# A minibinder on enoyl-CoA hydratase/isomerase

The starting design is a helical minibinder of 65 residues that lays its first helix across the target, an enoyl-CoA hydratase/isomerase from Actinomycetota.

Target: MPTLDRQDDVFILDLGDSENRFHPDWLAAVGAALDEVEKADTPKALVTTASGKFYSNGLDLEWLGTHGDDFAQYAQDVQNLLARFLALPLPTVAAIQGHAFAAGAMLTLTHDFRVMRADRGFWCLPEVNISIPFTPGMSALIQGRLAPQVAHEAMTAGRRYGGTDARAAAIVDQAVEAEAVLPTAVRLAATLAPNAGDTLGTIKTRMYATALTALRERVTR

Starting design: SEEAREKAAFVIMIREALRKDLVLTRQMIAEGDDDDGMAEGSLKRIKAMLADPSLLREVLREAAQ

Predicted starting complex, target first:
């Protein structure tokens, strides 16, 4: 389950020590952590990371398989969380210490910057390989955050990008050794923390207006 | 009804996605462990077990307990 810590001006949200799937309880805990971050005074910034082999393995398909009547609301809750991260009025850095798959990979794209482990772990949009389509909001997010050719390859081929390949494709901003992932993310976030505030929020909201509109549209089956 | 058919199709899709996702997740867990020479060491140990029937007999006996 997610935990929130603070190091000076930088909040560190640890997404958990499991596959860190988007269970409704996990979504609620992340939302509560973001409430605390938004309440805090400036300067501030947010780093997300996790513990173990996964940053996040995306949707909780096991939960969804036993709660099929709730899919539209569940998908909307996921999209609303992605939209919230994308528009946060504070600097955000994803410290990708492990596998980031599907909605977990999309979560990394909602951050201002990404620092990824170079030697192990993948960034991947495997939806085509597991026979589940992207929602219109998710498609808009991915295409708004990646170069068009990279979004096409990632979405249609389900390519697994290691840290070095993800950096070369500009999916992530830095690929570093394992021990440097979190420290590098925290240093970048600390440098940017003075930028937190309404002006940054307005810039992001206007910059990402297309993706935000699509993520906030009601999900139909 | 149309609603019942749509619900059934969705449940079928999610169950198939879950099955494929499980396979992929197991691969991702295993791939992280193989880059340190652990897979090569495990292969050598398994080959030694297959070449020696006494190791196989012991393993089967312990599994039967």
């Amino acid at each position: 389950m997610p935990t929130l810590d603070r190091q000076d001006d930088v909040f560190i949200l640890d997404l958990g020590d499991s596959e860190n799937r988007f269970h409704p309880d996990w979504l609620a805990a992340v939302g509560a952590a973001l409430d605390e971050v938004e309440k805090a005074d400036t300067p501030k910034a947010l780093v997300t990371t996790a513990s173990g082999k996964f940053y996040s393995n995306g949707l909780d398909l096991e939960w969804l398989g036993t709660h099929g009547d709730d899919f539209a609301q569940y998908a909307q809750d996921v999209q609303n969380l992605l939209a919230r991260f994308l528009a946060l009025p504070l600097p955000t850095v994803a410290a990708i210490q492990g596998h980031a798959f599907a909605a977990g990979a999309m979560l990394t794209l909602t951050h201002d910057f990404r620092v990824m482990r170079a030697d192990r772990g993948f960034w991947c949009l495997p939806e085509v390989n597991i026979s589940i389509p992207f929602t219109p909001g998710m498609s808009a997010l991915i295409q708004g955050r990646l170069a068009p050719q990279v979004a096409h390859e990632a979405m249609t081929a389900g390519r697994r990008y290691g840290g070095t390949d993800a950096r070369a494709a500009a999916i992530v901003d830095q690929a570093v050794e394992a021990e440097a992932v979190l420290p590098t993310a925290v240093r970048l976030a600390a440098t940017l923390a003075p930028n937190a505030g309404d002006t940054l929020g307005t810039i992001k909201t206007r910059m990402y207006a297309t993706a935000l509109t699509a993520l906030r549209e009601r999900v139909t089956r | 009804s149309e609603e019942a058919r749509e619900k059934a199709a969705f449940v079928i899709m999610i169950r198939e996605a879950l099955r494929k996702d499980l396979v992929l997740t197991r691969q991702m867990i295993a791939e992280g462990d193989d880059d340190d020479g652990m897979a090569e060491g495990s292969l050598k140990r398994i080959k030694a077990m297959l070449a020696d029937p006494s190791l196989l007999r012991e393993v089967l006996r312990e599994a039967a307990q």

Binder Phe10, Ile14 and Leu18 cover a hydrophobic patch formed by target Leu61, Leu64 and Phe71. Farther along, binder Asp21 pairs with target Arg21, and binder Met28 rests against target His99 and Phe101. Nothing here has been measured: every structure and outcome is a computed prediction. Each trial changes the binder and is compared with the baseline, the best design so far.

## The middle of the first helix

Does changing methionine 13 to arginine and alanine 17 to glutamate make a better binder? No, it is predicted to make a far worse one. Binder Met13 only grazes target Ser131 and Pro133, while Ala17 sits against target Ile132. The variant cannot be placed reliably. A charge beside that isoleucine may be costly, but either change could be responsible, and neither is kept.

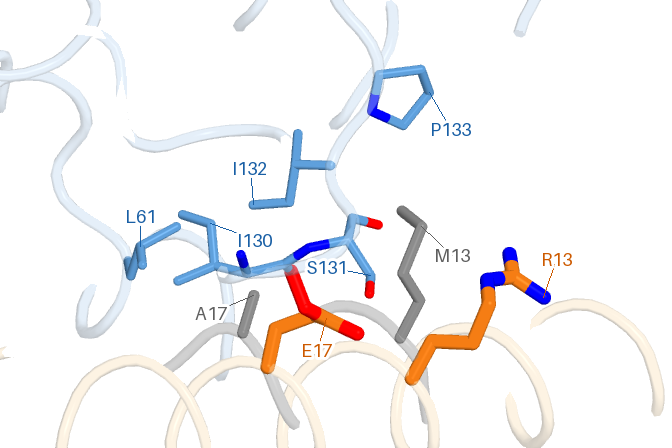
Alanine 17 to glutamate and methionine 13 to arginine near target Ser131, Ile132 and Pro133, with old side chains gray, new ones orange and target residues blue. Each close-up shows one of several predicted models, with close polar atoms joined by dashes; the text goes by what most predictions agree on, which may be fewer bonds.

How would you rate alanine 17 to tryptophan with leucine 24 to phenylalanine? Neutral, most likely, so the baseline stands. Binder Trp17 still meets target Ile132, reaches Leu61 and Phe71, and hydrogen-bonds to the Ser131 backbone. Binder Phe24 touches target Phe101 and Pro126, as leucine does. Hydrogen bonds to target Arg160 and His99 disappear elsewhere, perhaps offsetting the gains.

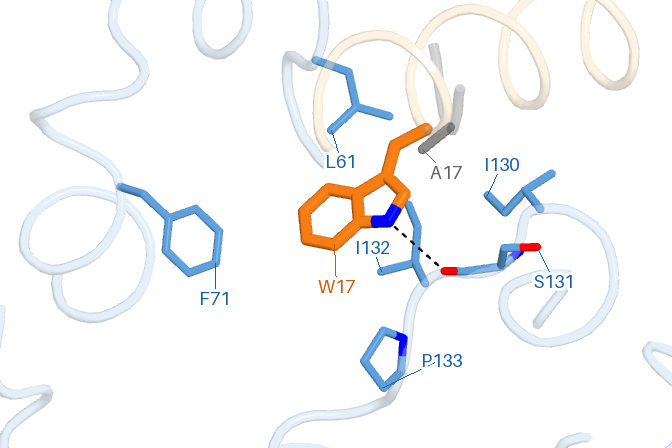
Alanine 17 to tryptophan among target Leu61, Phe71, Ser131 and Ile132.

## Along the target from Glu62 to Ala72

With phenylalanine 10 to tyrosine and methionine 49 to isoleucine, is the binder stronger or weaker than the baseline? Far stronger, by prediction, and both changes carry forward. As the pose shifts, the binder's ring leaves target Leu64 and Gly68, keeps Phe71, and gains Ala72 and Arg221, with a hydrogen bond to the latter's backbone. Binder Ile49 meets target Glu62 and Gly65, whereas methionine has no stable partner. Either change may supply the gain.

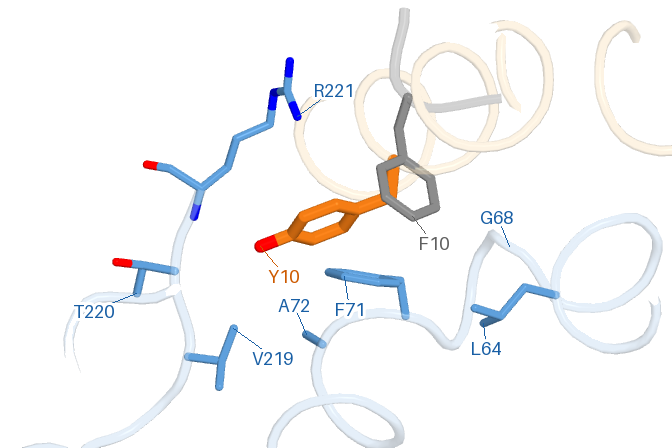
Phenylalanine 10 to tyrosine beside target Phe71, Ala72 and Arg221.

What does leucine 55 to glycine do to binding? It greatly weakens predicted binding, so leucine stays. In the binder's third helix, Leu55 lies against target Thr66 and His67, and glycine holds neither. The cost probably reflects lost packing, and perhaps glycine's tendency to loosen a helix.

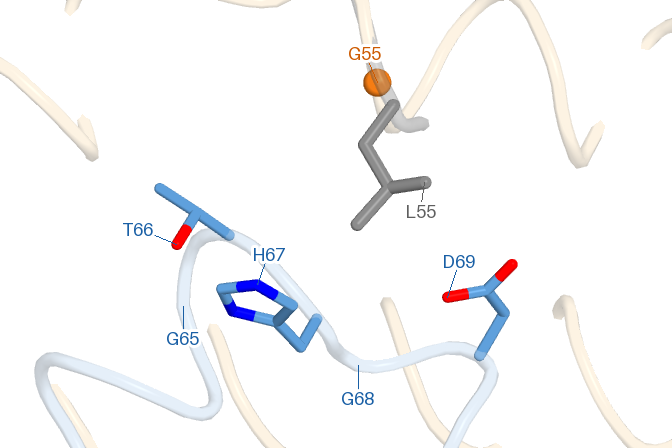
Leucine 55 to glycine beside target Thr66 and His67.

## The hydrophobic patch and its polar borders

Is isoleucine 14 to valine with aspartate 33 to proline harmful or helpful? Very harmful in the prediction, and both are dropped. Binder Ile14 nestles against target Leu64 and Phe71, but the shorter valine merely brushes target Leu61 and Gly65 in a shifted pose. Binder Pro33 retains the backbone hydrogen bond to target Lys53 and adds contact with Arg120. Poorer filling of the patch is a plausible cause, though proline may contribute.

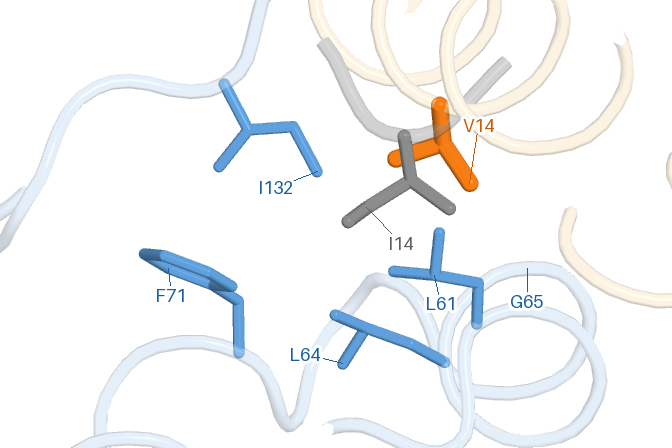
Isoleucine 14 to valine near target Leu61, Leu64 and Phe71.

Do methionine 13 to tryptophan and lysine 20 to valine improve the binder? No, the modelled result is far worse, and the baseline holds. Binder Met13 now touches target Phe71, while tryptophan finds no lasting contact. Binder Lys20 lies along target Ile130 and hydrogen-bonds to Ser131. Valine touches target Asn129 and Ile130, but its side chain cannot make that bond. Either loss could matter.

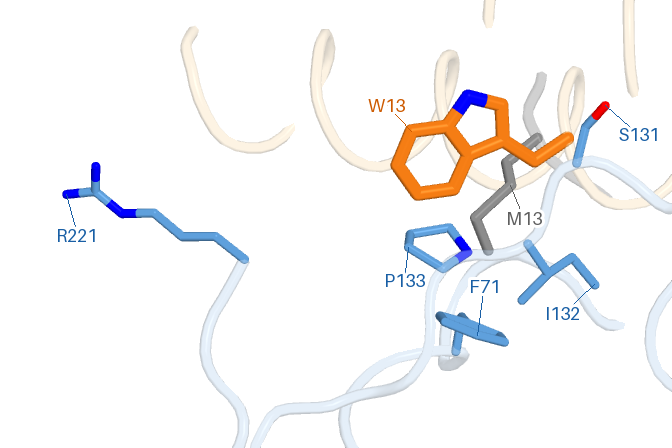
Methionine 13 to tryptophan near target Phe71, Ser131 and Pro133.

How should we rate arginine 45 to methionine with isoleucine 46 to valine? Very harmful, the prediction suggests, so neither is kept. Both original binder residues touch target Glu62, and Arg45 forms a salt bridge with it. Neutral methionine cannot replace that charge pair, a possible explanation, although the variant has no dependable pose to inspect.

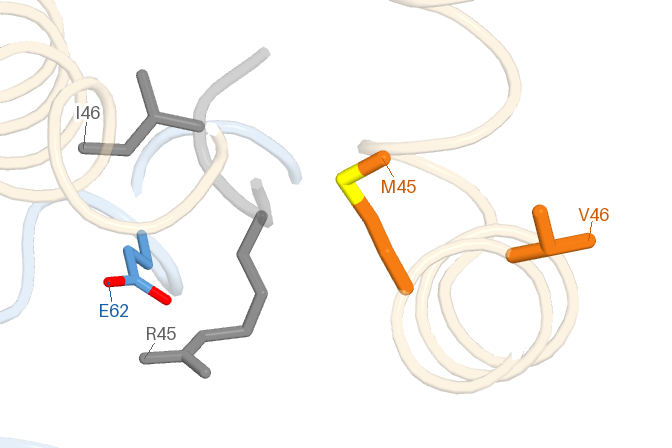
Arginine 45 to methionine and isoleucine 46 to valine, laid onto the baseline's pose beside target Glu62.

Does isoleucine 14 to phenylalanine give a stronger or weaker binder? Far weaker, as computed, so isoleucine stays. The ring keeps target Leu64 and Phe71 and adds Leu61 and Ile132. However, binder Tyr10, Met13 and Ala17 lose target Ala72, Phe71 and Ile130, respectively. Together with the valine result, this suggests that the site needs a particular size and shape.

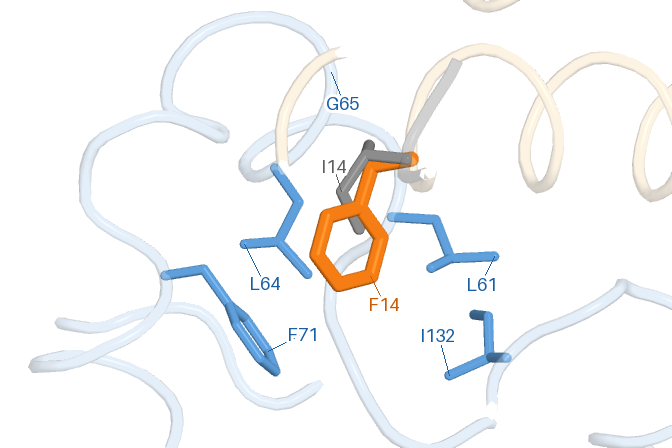
Isoleucine 14 to phenylalanine among target Leu61, Leu64, Phe71 and Ile132.

## Around target Phe71 and Asp69

What do tyrosine 10 to leucine and alanine 17 to aspartate do to binding? They are predicted to weaken it sharply, and both are discarded. In the baseline, binder Tyr10 engages target Phe71, Ala72 and Arg221, while Ala17 touches target Ile130 and Ile132. The variant's placement is uncertain. Losing the ring may hurt, as may putting an acid beside two isoleucines.

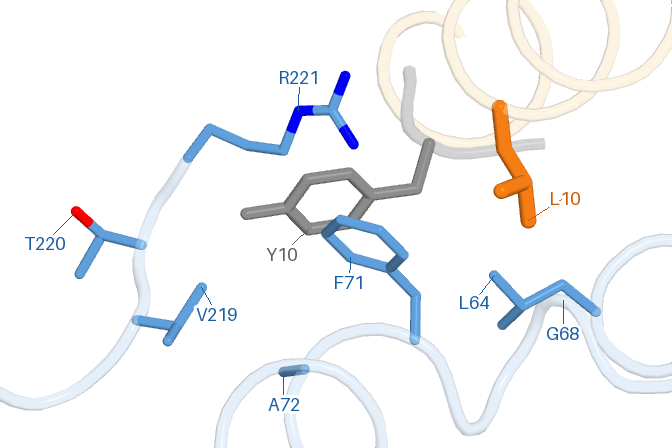
Tyrosine 10 to leucine near target Phe71, Ala72 and Arg221.

Is tyrosine 10 to tryptophan with glutamate 58 to arginine harmful or helpful? Helpful, by prediction, and the pair enters the baseline. Binder Trp10 gives up target Ala72 and the backbone hydrogen bond, but spans target Phe71, Thr220 and Arg221. Binder Arg58 forms a salt bridge with target Asp69, where glutamate has no regular partner. The broader ring and the complementary charge may both contribute.

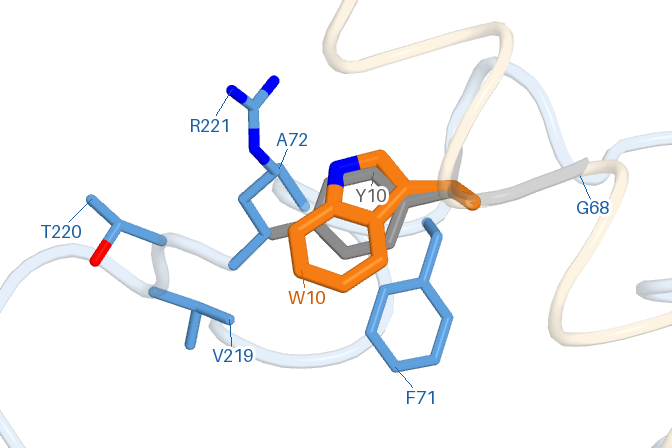
Tyrosine 10 to tryptophan beside target Phe71, Thr220 and Arg221.

Do valine 11 to glutamate and arginine 58 to glutamate make a better binder? No, a far worse one is predicted, leaving the baseline as it is. Binder Val11 touches target Gly68 and Asp69, and Arg58 pairs with that same aspartate. Neither glutamate holds a contact, and the binder sits differently. Repulsion from target Asp69 is a reasonable inference.

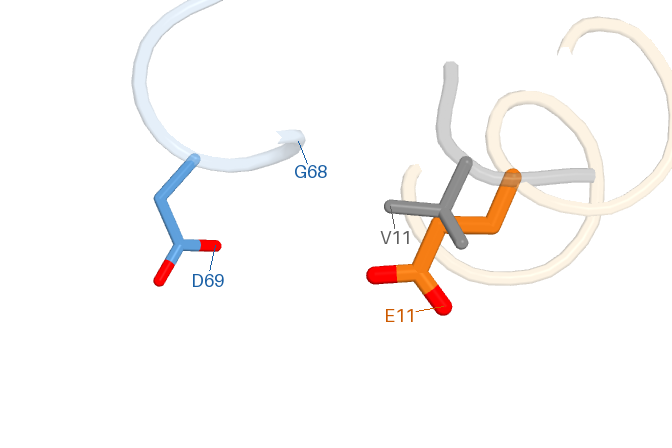
Valine 11 to glutamate near target Gly68 and Asp69.

## The second helix and the target's tail

How would you rate alanine 39 to leucine? Beneficial, according to the prediction, and it carries forward. On the binder's second helix, Ala39 makes no consistent contact, whereas leucine reaches target Phe54. Elsewhere, binder Lys20 and Leu24 gain target Asn129 and binder Met28 gains target His99, though Leu55 loses target Asp69. This lone change earns the credit, probably by covering an aromatic surface.

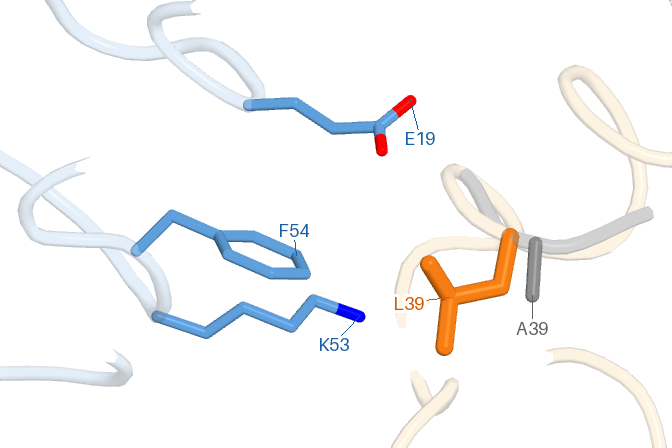
Alanine 39 to leucine near target Glu19, Lys53 and Phe54.

With tryptophan 10 to glutamate and aspartate 21 to glutamate, is binding stronger or weaker? Far weaker, as modelled, so both are set aside. Binder Glu10 keeps target Phe71 and forms a salt bridge with Arg221, but loses Thr220. Binder Glu21 preserves aspartate's contacts with target Arg21 and Leu61. A charge pair may be a poor substitute for a broad ring, although the longer acid at 21 could also hurt.

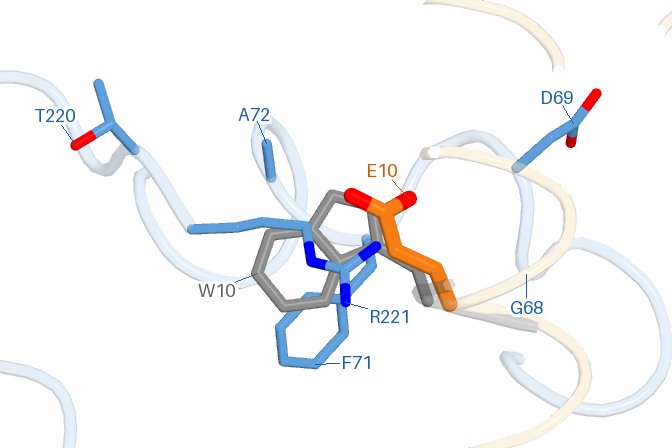
Tryptophan 10 to glutamate beside target Phe71, Thr220 and Arg221.

What does isoleucine 46 to alanine do to binding? Nothing notable: predicted binding holds steady, and the baseline stays. Binder Ile46 now only skims target Glu62, so alanine gives up little, though the salt bridge to target Arg21 also disappears. This tolerance hints that losing binder Arg45 matters more in the earlier paired change.

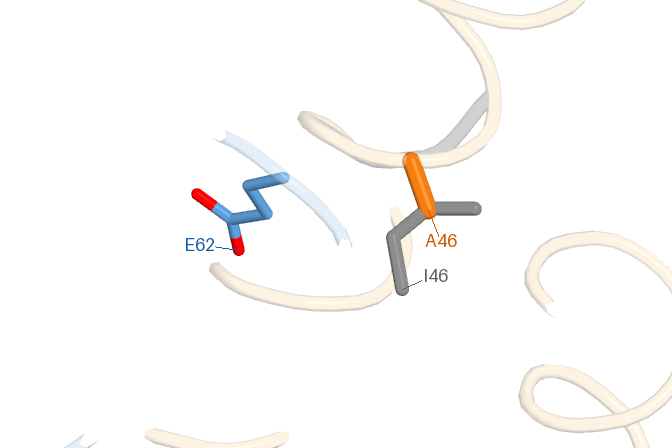
Isoleucine 46 to alanine near target Glu62.

Is alanine 9 to glutamate harmful or helpful? Neither, as far as the prediction shows, and it is not adopted. Binder Ala9 touches target Arg221, while glutamate forms no persistent contact despite its opposite charge. This position seems to contribute little.

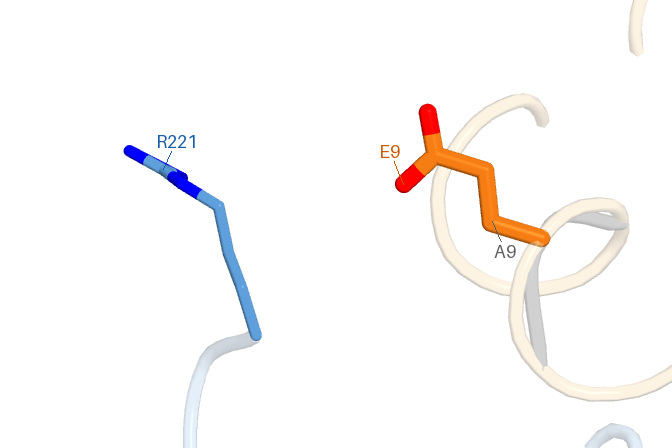
Alanine 9 to glutamate near target Arg221.

## The whole interface

The best design carries phenylalanine 10 to tryptophan, alanine 39 to leucine, methionine 49 to isoleucine and glutamate 58 to arginine. It ranks far above the start, with a confidently predicted interface involving all three helices.

Final design: SEEAREKAAWVIMIREALRKDLVLTRQMIAEGDDDDGMLEGSLKRIKAILADPSLLRRVLREAAQ

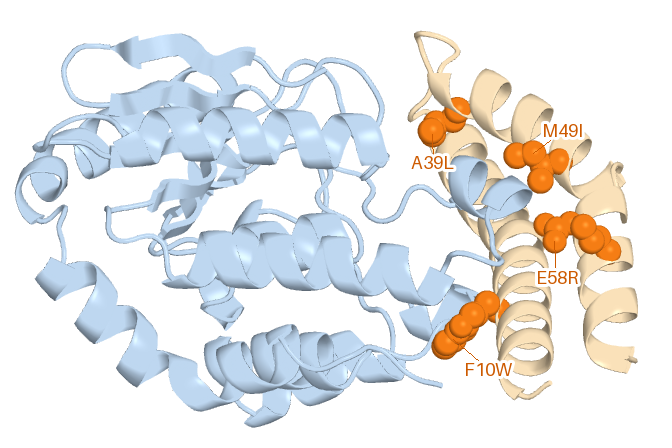
The final complex, with the target pale blue, the binder pale orange and side chains that differ from the start as orange spheres.

On the binder's first helix, the predictions favor a large aromatic at 10 against target Phe71 and Arg221, isoleucine at 14, and an uncharged residue at 17. On the other helices, they favor leucine at 39 against target Phe54 and leucine at 55 against target Thr66 and His67. Paired changes give less direct support to binder Val11, Met13, Lys20 and Ile49, and to arginines at 45 and 58 facing target Glu62 and Asp69.

The predictions argue against glycine at binder position 55 and phenylalanine at 14. More tentatively, since each comes with another change, they discourage valine at 14, leucine at 10, and acids at 10, 11, 17 and 58.